# Mutating an antibody Fv against a stress responsive alpha/beta barrel protein

This site asks one binder to handle two kinds of chemistry: a helical surface rich in acidic and polar side chains, and beside it a patch of aliphatic and aromatic residues running onto the strands. The target is a stress responsive alpha/beta barrel protein from Sphingobacteriaceae, possibly just one domain of it. All structures and binding effects described here come from computation, not experiment.

Target sequence: MNKELLHSVLFWLDPALPAEEVENFKGFFEELEKIPTVKKLQFGRAASTGERAVVDNSFTYSMVATFASLEDHDSYQEDDLHHRAIEKYSKYWTKVVVHDMLVI

Starting Fv: VH: QVQLLQGGAGLLKPSETLSLTCAVYGGSVNAFVLSWIRQPPGKGLEWIGEINNNGNTNYNPSLESRISISVDTSKNQVFLRVRFVTAADTAVYFCSGGYSILYPYFGFSIWGQGTMVTVSS VL: DIVMTQSPLSLPVTPGEPASISCRSSQSLVDDRGRNYLVWYLQKPGQAPHLLIYLAKKRKSGVPGRFSGSGSGTDFTLKISRVEVEDVGVYYCMQSLQDPLTFGQGTKLEIK

Predicted structure:
């Protein structure tokens, strides 16, 4: 039985972007949802969960995509839709951090 | 839509320092892993080195002692310096980039126009 | 360093005919997940190279369908099913498995 993979990504957008362009960025995640091996995709803005030393809510958007396997994640990363979405929306971000988790 | 525009002086004397710039338009320098690649006249391509979005560099061992690659995020630019140049450093120098979120899967999808550098004796 | 060897180095073709370019690496370009870190570029006269094929077989968006990549491990091929005049230039393979990144010597495709 293959273990699921959670692909977690934090995006910092260009602070000079107008609010309408920041809102427009959710179109990136809407394109990524179309990729066949994405089992589930959730995205949103940073939450106001308090100021503790371990909390980094400085990102603009966060995304978590669930894959049924490492193979499905590889297929997502190599998909032409993924590449095209990156080409279209990469102008929006200035920093990206990725964490991949194999679910136990 | 993302463009790499190169600058810097193209004529040097031996032992001088080569300094080139690569400016990113239509996106952030931090979205890319940027490389310098050179091509001596009539010859093939040689990878010089790269700088990633965290500021970490990797250099071709053949050049490592003489080169540095740096980034200035406030100017949205990457720089190449090559110290103690000789005639062997005569080449067209390209900056090129891959999206850091995709690298290394997709190679260099974005290229600057190239800068001819001539080292006279 | 991984040595990349292309053949032929010069490839004269008649428009409408197929072309095939070979690239061989001194060691396997396959990772533990089965990906082949082989890239093909075309450098048209007077231009920077541009990306054609990545991961040995995948065509970059906008590249004509007459281009295809194949191969695995140490042996790779770029094929053009019907050569057109705009295909002239120098074709390079590159490995992206490990530093330093290295290119083949180039294959100059010319119309005869």

Binder residues are marked HC (heavy chain) or LC (light chain) and numbered sequentially along each chain, not by an antibody scheme. Unmarked residues belong to the target. Each variant is compared with the template, the best design up to that point.

## HC Y99->G / LC S61->L

HC Y99, in CDR-H3, lies against I86, E87 and S90, while LC S61 only grazes R84. With both mutated, predicted affinity falls sharply. The variant has no reliable pose to inspect. Removing the tyrosine ring probably costs more than changing a peripheral serine, but the two effects are not separated.

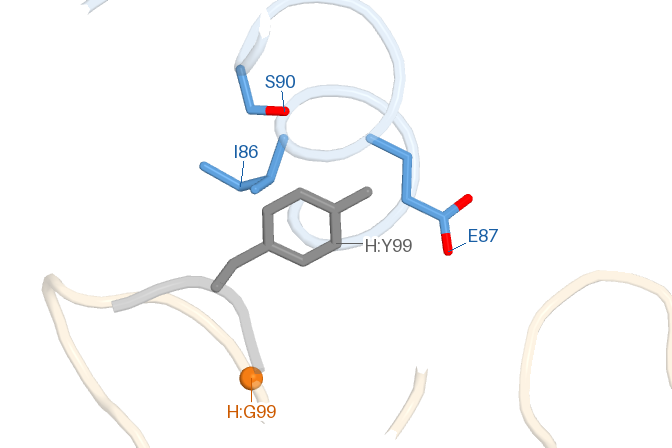
HC Y99->G laid onto the template's pose near I86, E87 and S90, with the old side chain gray, the new residue orange and target residues blue. Throughout, dashed lines are the polar contacts of just the one model drawn; a bond that most other predictions lack is treated as absent in the text.

## HC S28->T / HC Y99->R

HC S28, in CDR-H1, rests on T94, and HC Y99 covers I86, E87 and S90. This variant is inferior by the score. HC T28 merely brushes D14 and K91, and HC R99 finds no stable partner despite the nearby E87. CDR-H3 also shifts: HC I101 leaves F11 and I86, and HC L102 moves from H83 to W93 and V96. The tyrosine may help hold the loop in register.

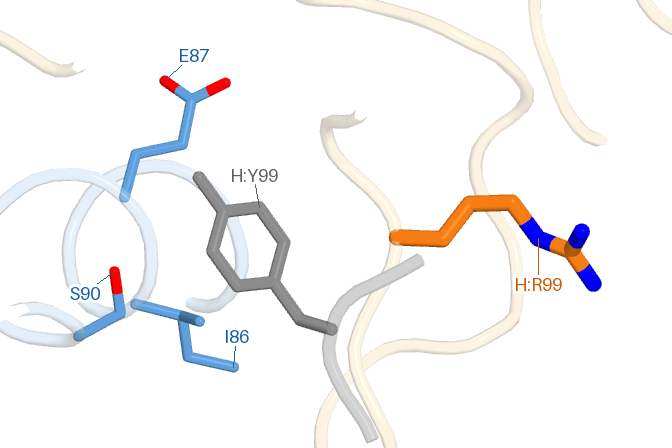
HC Y99->R beside target residues I86, E87 and S90.

## LC Y54->L

LC Y54 is a framework residue in only light contact with E78 and D80. Leucine here is far inferior by the score, and no dependable pose emerges. Such faint contacts do not explain the loss; the tyrosine may support the neighbouring loops.

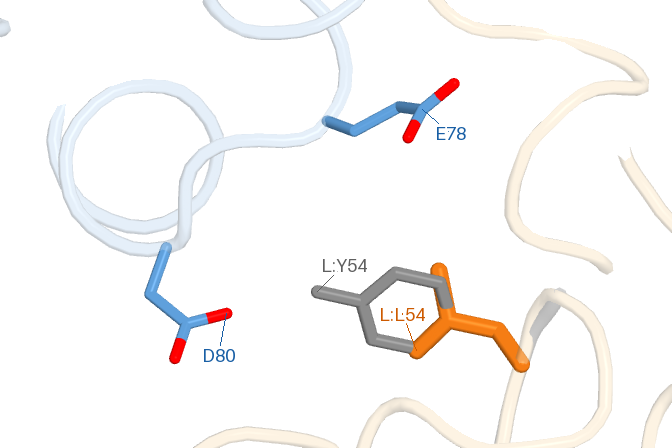
LC Y54->L laid onto the template's pose near E78 and D80.

## HC S28->H / HC F106->Y

HC S28 touches T94, and HC F106 sits against E78 and H83. Predicted affinity rises, and this variant becomes the template. HC H28 keeps T94 while reaching D14, which it packs against and hydrogen-bonds. HC Y106 stays on H83 and hydrogen-bonds to E87. Elsewhere, LC R33 gains a salt bridge to E71 and HC I101 loses F11. Both new side chains pair a ring with a donor for a carboxylate, so either could account for the gain.

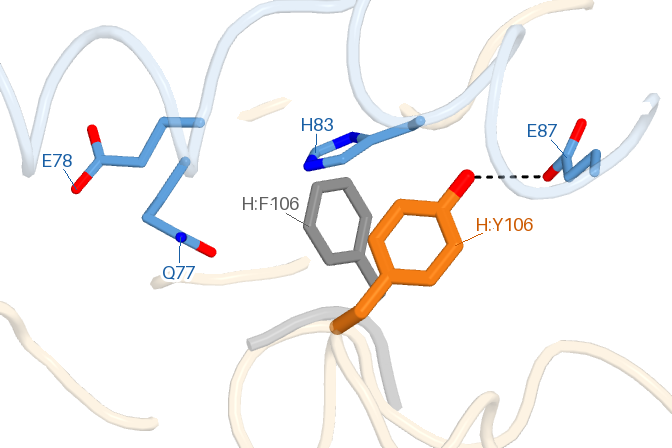
HC F106->Y among Q77, E78, H83 and E87.

## LC R35->S

In the new template, LC R35 of CDR-L1 forms a salt bridge with D74. Shortening it to serine lowers predicted affinity. LC S35 scarcely reaches E78, and although HC I101 regains F11, the links from HC Y106 to E87, LC R33 to E71 and LC Y54 to H83 disappear. A long cation seems to help anchor the Fv on this acidic stretch.

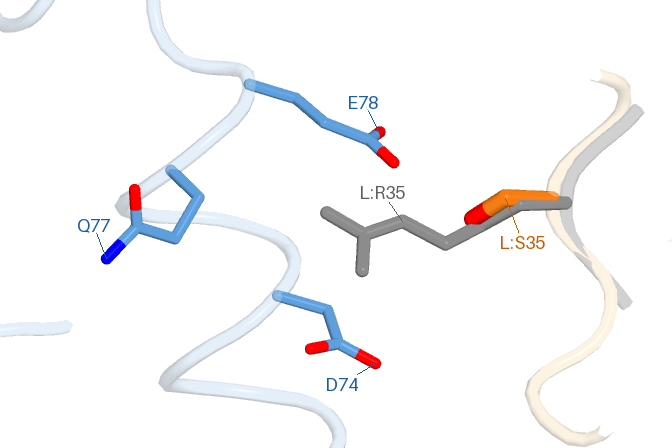
LC R35->S near D74, Q77 and E78.

## HC Y99->T / LC L55->G

HC Y99 spans I86, E87 and S90, and LC L55 leans on E78. The pair of mutations is inferior by the score, by a wide margin. HC T99 retains I86 and S90 but not E87, LC G55 has no lasting contact, and HC Y105 comes off Q77. A new bond from LC K58 to the E78 backbone does not compensate. Both mutations remove packing surface, the likely cost.

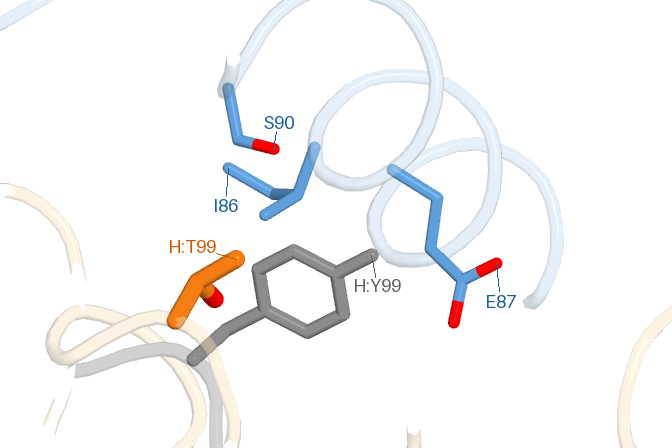
HC Y99->T against I86, E87 and S90.

## HC L102->F / HC Y105->D

HC L102 packs against H83 and I86. HC Y105 lies on Q77 and hydrogen-bonds to H83 and to the side chain and backbone of Q77. Predicted affinity falls steeply, and the variant cannot be placed with confidence. Aspartate may be repelled by the acidic surface, or phenylalanine may crowd the helix, or both.

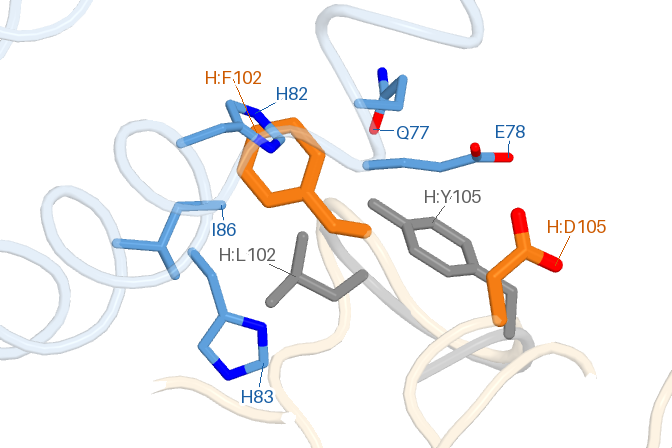
HC L102->F / HC Y105->D with Q77, E78, H82, H83 and I86.

## HC A31->F / LC R33->Y

HC A31 just skims S90 and W93, whereas LC R33 packs on L70 and forms salt bridges with E71 and D74. By the score, the variant is greatly inferior. With no trustworthy pose, the cause is uncertain: tyrosine gives up the charge pairing, and phenylalanine may not fit where alanine sits.

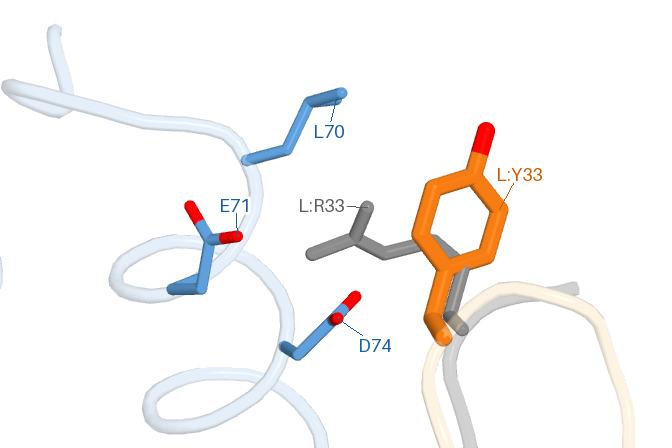
LC R33->Y laid onto the template's pose near L70, E71 and D74.

## HC N53->K / HC Y106->E

HC N53, in CDR-H2, has no consistent target contact, and HC Y106 engages H83 and E87. Here predicted affinity falls. HC K53 only grazes V96. HC E106 still packs against H83 and hydrogen-bonds to it, but now places a negative charge close to E87. Trading a hydrogen bond for repulsion is the likeliest explanation.

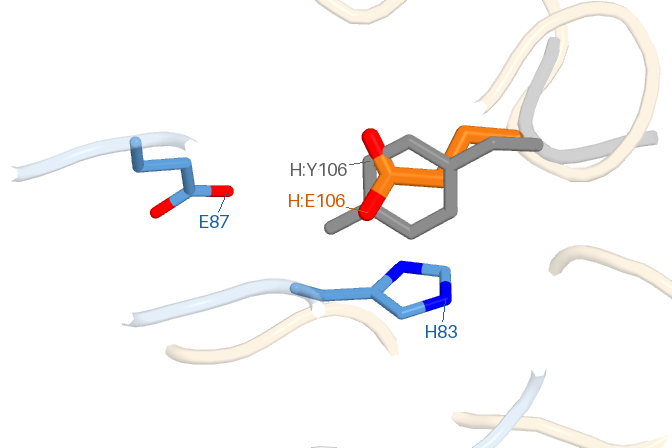
HC Y106->E next to H83 and E87.

## HC N30->G

HC N30 hydrogen-bonds to the T94 backbone in the starting design but hardly touches T94 in the template. Glycine is superior by the score and is carried forward. HC G30 makes only glancing contact with T94 and K95, while HC I101 recovers F11. The benefit is probably indirect, with a smaller, more flexible residue letting the heavy chain settle closer to the hydrophobic patch.

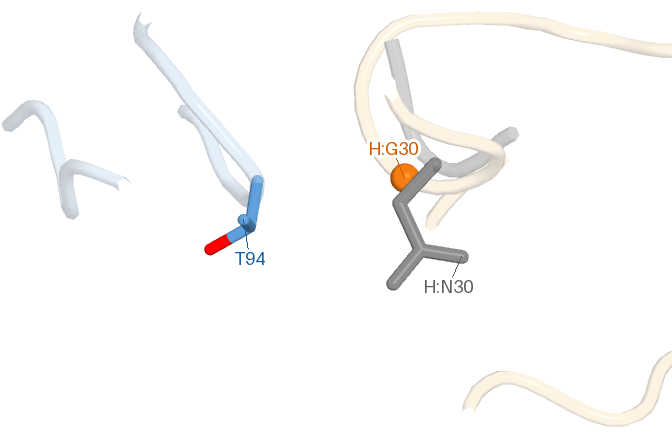
HC N30->G beside T94.

## HC I101->L / LC R35->K

HC I101 contacts F11 and I86, and LC R35 both packs and pairs with D74. Predicted affinity rises with these two conservative mutations, and both enter the template. HC L101 extends its packing to W93 and V96. LC K35 stays against D74 but moves its salt bridge to E78, and HC N53 gains a hydrogen bond to the V96 backbone. Leucine branches farther from the backbone than isoleucine and may fill the patch better, though the lysine could share the credit.

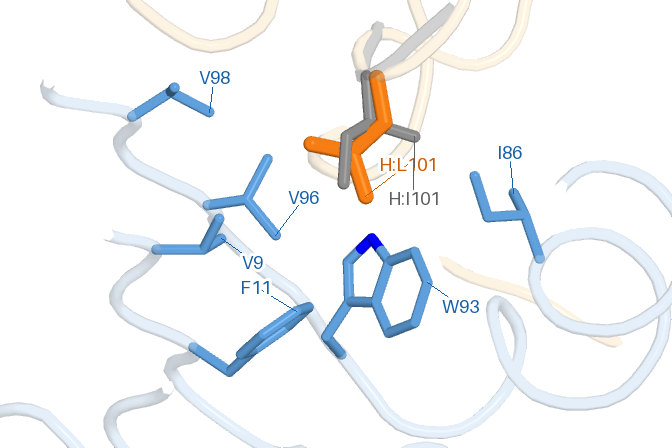
HC I101->L among V9, F11, I86, W93, V96 and V98.

## HC L101->F / HC Y105->N

HC L101 now sits among F11, I86, W93 and V96, and HC Y105 bonds to Q77 and H83. The result is a large fall in predicted affinity. HC F101 keeps the leucine's partners and adds V9 and V98, but HC N105 has no stable contact and HC N53 loses its backbone bond. Wider hydrophobic contact does not rescue the variant. Losing the tyrosine is a plausible cause, leaving the merit of phenylalanine unsettled.

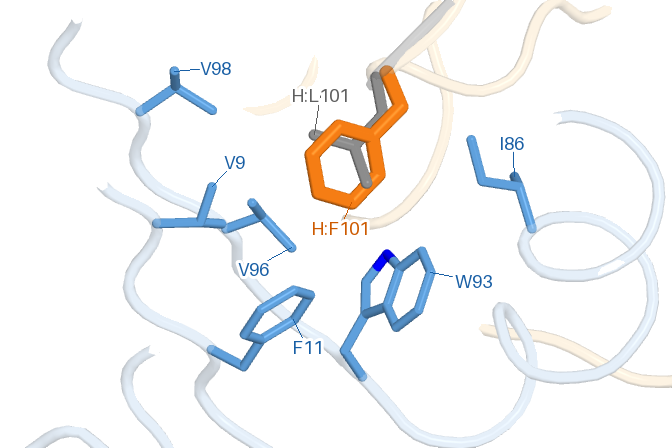
HC L101->F among V9, F11, I86, W93, V96 and V98.

## HC G30->P / HC Y105->R

HC G30 brushes T94 and K95, while HC Y105 holds Q77 and H83. This combination is far inferior by the score. HC P30 packs on T94, but HC H28 loses W93 and HC N53 loses V96. HC R105 forms a salt bridge with D74 in place of the tyrosine's bonds. Proline may distort CDR-H1, and the new charge pair may be a poor substitute for that network.

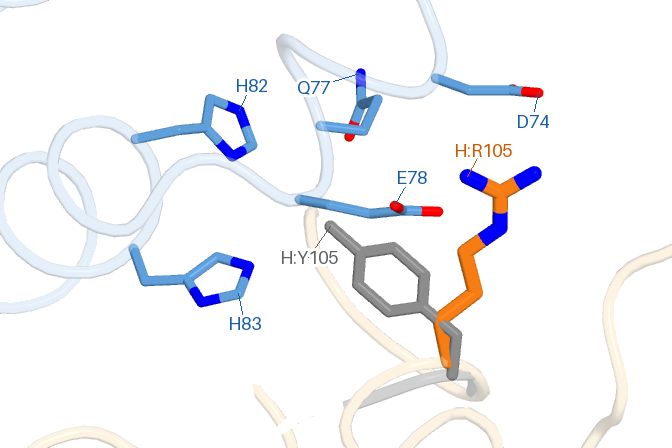
HC Y105->R with D74, Q77, E78, H82 and H83.

## HC L101->H

Against F11, I86, W93 and V96, HC L101 presents a purely nonpolar surface. Histidine makes predicted affinity fall sharply. HC H101 keeps only I86 and W93, and HC Y105 loses a hydrogen bond to Q77. The patch probably offers little to repay the cost of stripping water from a polar ring.

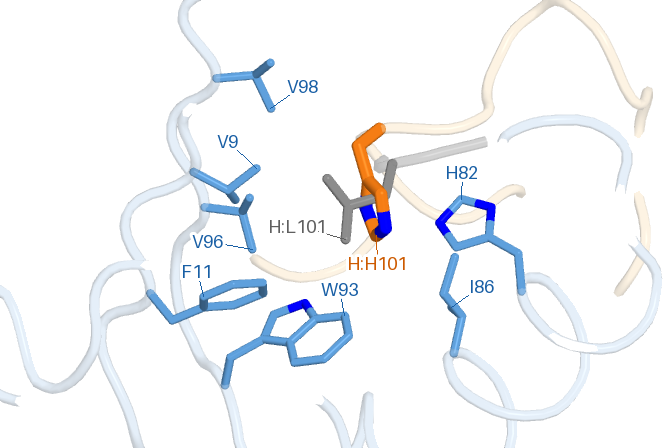
HC L101->H among V9, F11, H82, I86, W93, V96 and V98.

## HC Y106->T

HC Y106 rests on H83 and hydrogen-bonds to E87. The threonine variant is inferior by the score. HC T106 barely reaches H83, and the adjacent HC Y105 loses its hydrogen bonds to Q77 and H83. A hydroxyl alone is evidently not enough; the ring seems to supply reach and to brace its neighbour.

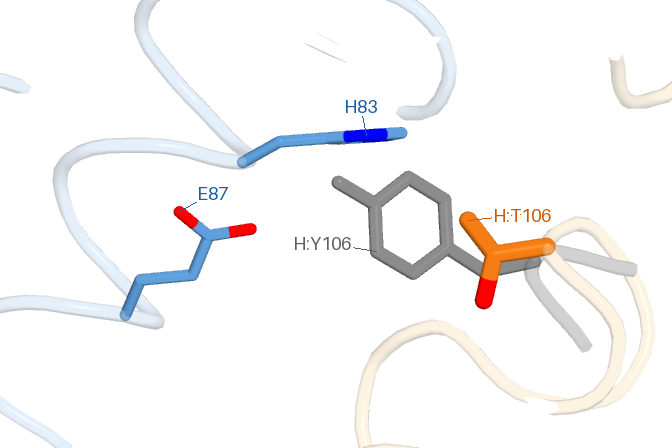
HC Y106->T near H83 and E87.

## HC A31->S / LC K35->N

HC A31 packs against W93, and LC K35 lies on D74 while pairing with E78. Predicted affinity falls a long way. HC S31 hydrogen-bonds to W93 and the S90 and W93 backbones, and LC N35 to D74, but the salt bridge is gone, as are the bonds from HC Y105 to Q77 and H83. As with LC R35->S, losing the cation may loosen the wider interface, though the serine could also be responsible.

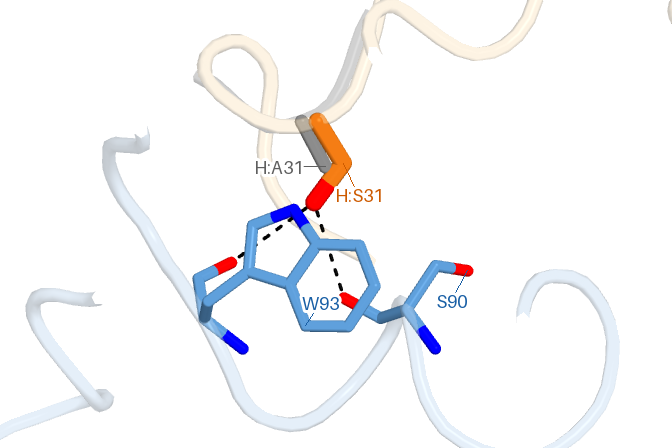
HC A31->S beside S90 and W93.

## HC Y99->R

HC Y99 still covers I86, E87 and S90, and this time arginine replaces it with no accompanying mutation. The variant proves much inferior by the score. HC R99 again finds no stable partner. HC L101 leaves I86 and W93, HC L102 moves onto W93 and V96, and HC N53 loses its bond. This echo of the earlier shift supports the idea that the tyrosine positions CDR-H3.

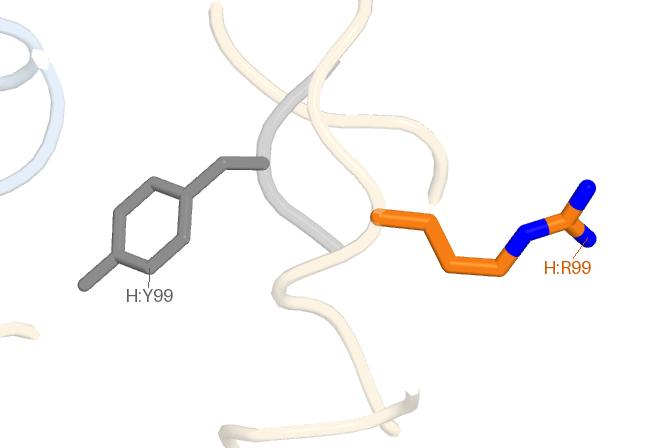
HC Y99->R with the template laid onto the variant's pose, where no target residue is close enough to draw.

## HC H28->N / HC L101->I

HC H28 packs against D14, W93 and T94 and hydrogen-bonds to D14 and the K91 backbone. HC L101 contacts F11, I86, W93 and V96. Mutating both lowers predicted affinity. HC N28 keeps only T94, HC I101 retreats to F11 and I86, and HC N53 loses the V96 backbone. Each mutation sheds contacts, so both may contribute.

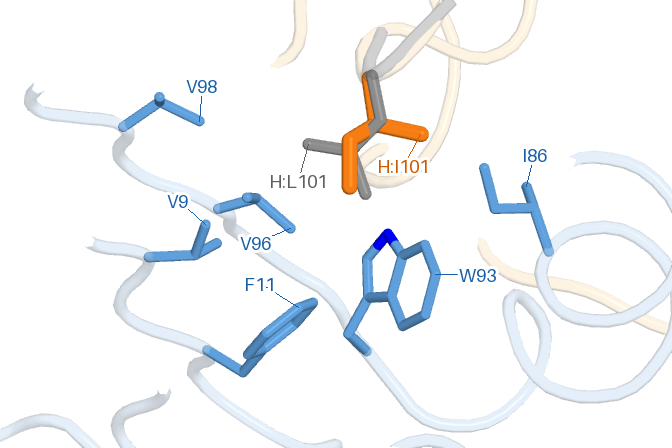
HC L101->I among V9, F11, I86, W93, V96 and V98.

## The best design and what the site asks for

The best design carries HC S28->H / HC N30->G / HC I101->L / HC F106->Y / LC R35->K. It is far superior to the starting Fv by the score, and its interface is predicted with confidence.

Its sequence: VH: QVQLLQGGAGLLKPSETLSLTCAVYGGHVGAFVLSWIRQPPGKGLEWIGEINNNGNTNYNPSLESRISISVDTSKNQVFLRVRFVTAADTAVYFCSGGYSLLYPYYGFSIWGQGTMVTVSS VL: DIVMTQSPLSLPVTPGEPASISCRSSQSLVDDRGKNYLVWYLQKPGQAPHLLIYLAKKRKSGVPGRFSGSGSGTDFTLKISRVEVEDVGVYYCMQSLQDPLTFGQGTKLEIK

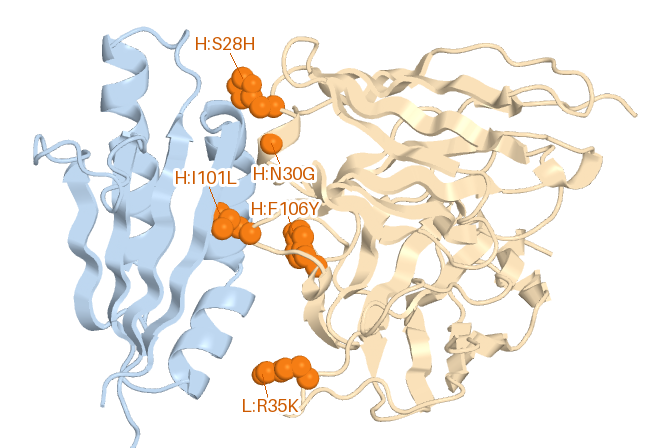
The whole complex, with the target pale blue, the binder pale orange and side chains that differ from the start as orange spheres.

The predictions favor a binder whose interface centres on CDR-H3. They favor tyrosine at HC 99 across I86, E87 and S90, a nonpolar leucine at HC 101 against F11, I86, W93 and V96, and HC L102 alongside on H83 and I86. Tyrosines at HC 105 and HC 106 suit Q77, H83 and E87 by combining packing with hydrogen bonding.

Around that core, the predictions favor long cations at LC 33 and LC 35 facing D74 and E78, with LC K60 paired to E87, and they favor keeping LC Y54. In CDR-H1 the preferred combination is histidine at HC 28 reaching D14, glycine at HC 30 and a small alanine at HC 31 against W93. Some of these preferences rest only on paired mutations.

The predictions argue against shrinking the interface tyrosines, putting a polar ring in the hydrophobic patch, placing acids near the target's carboxylates, or neutralizing the CDR-L1 cations. Positive charge is no general remedy, since variants with arginine at HC 99 or HC 105 fare poorly. Nor do added contacts guarantee a gain when the existing network around Q77 and H83 is lost.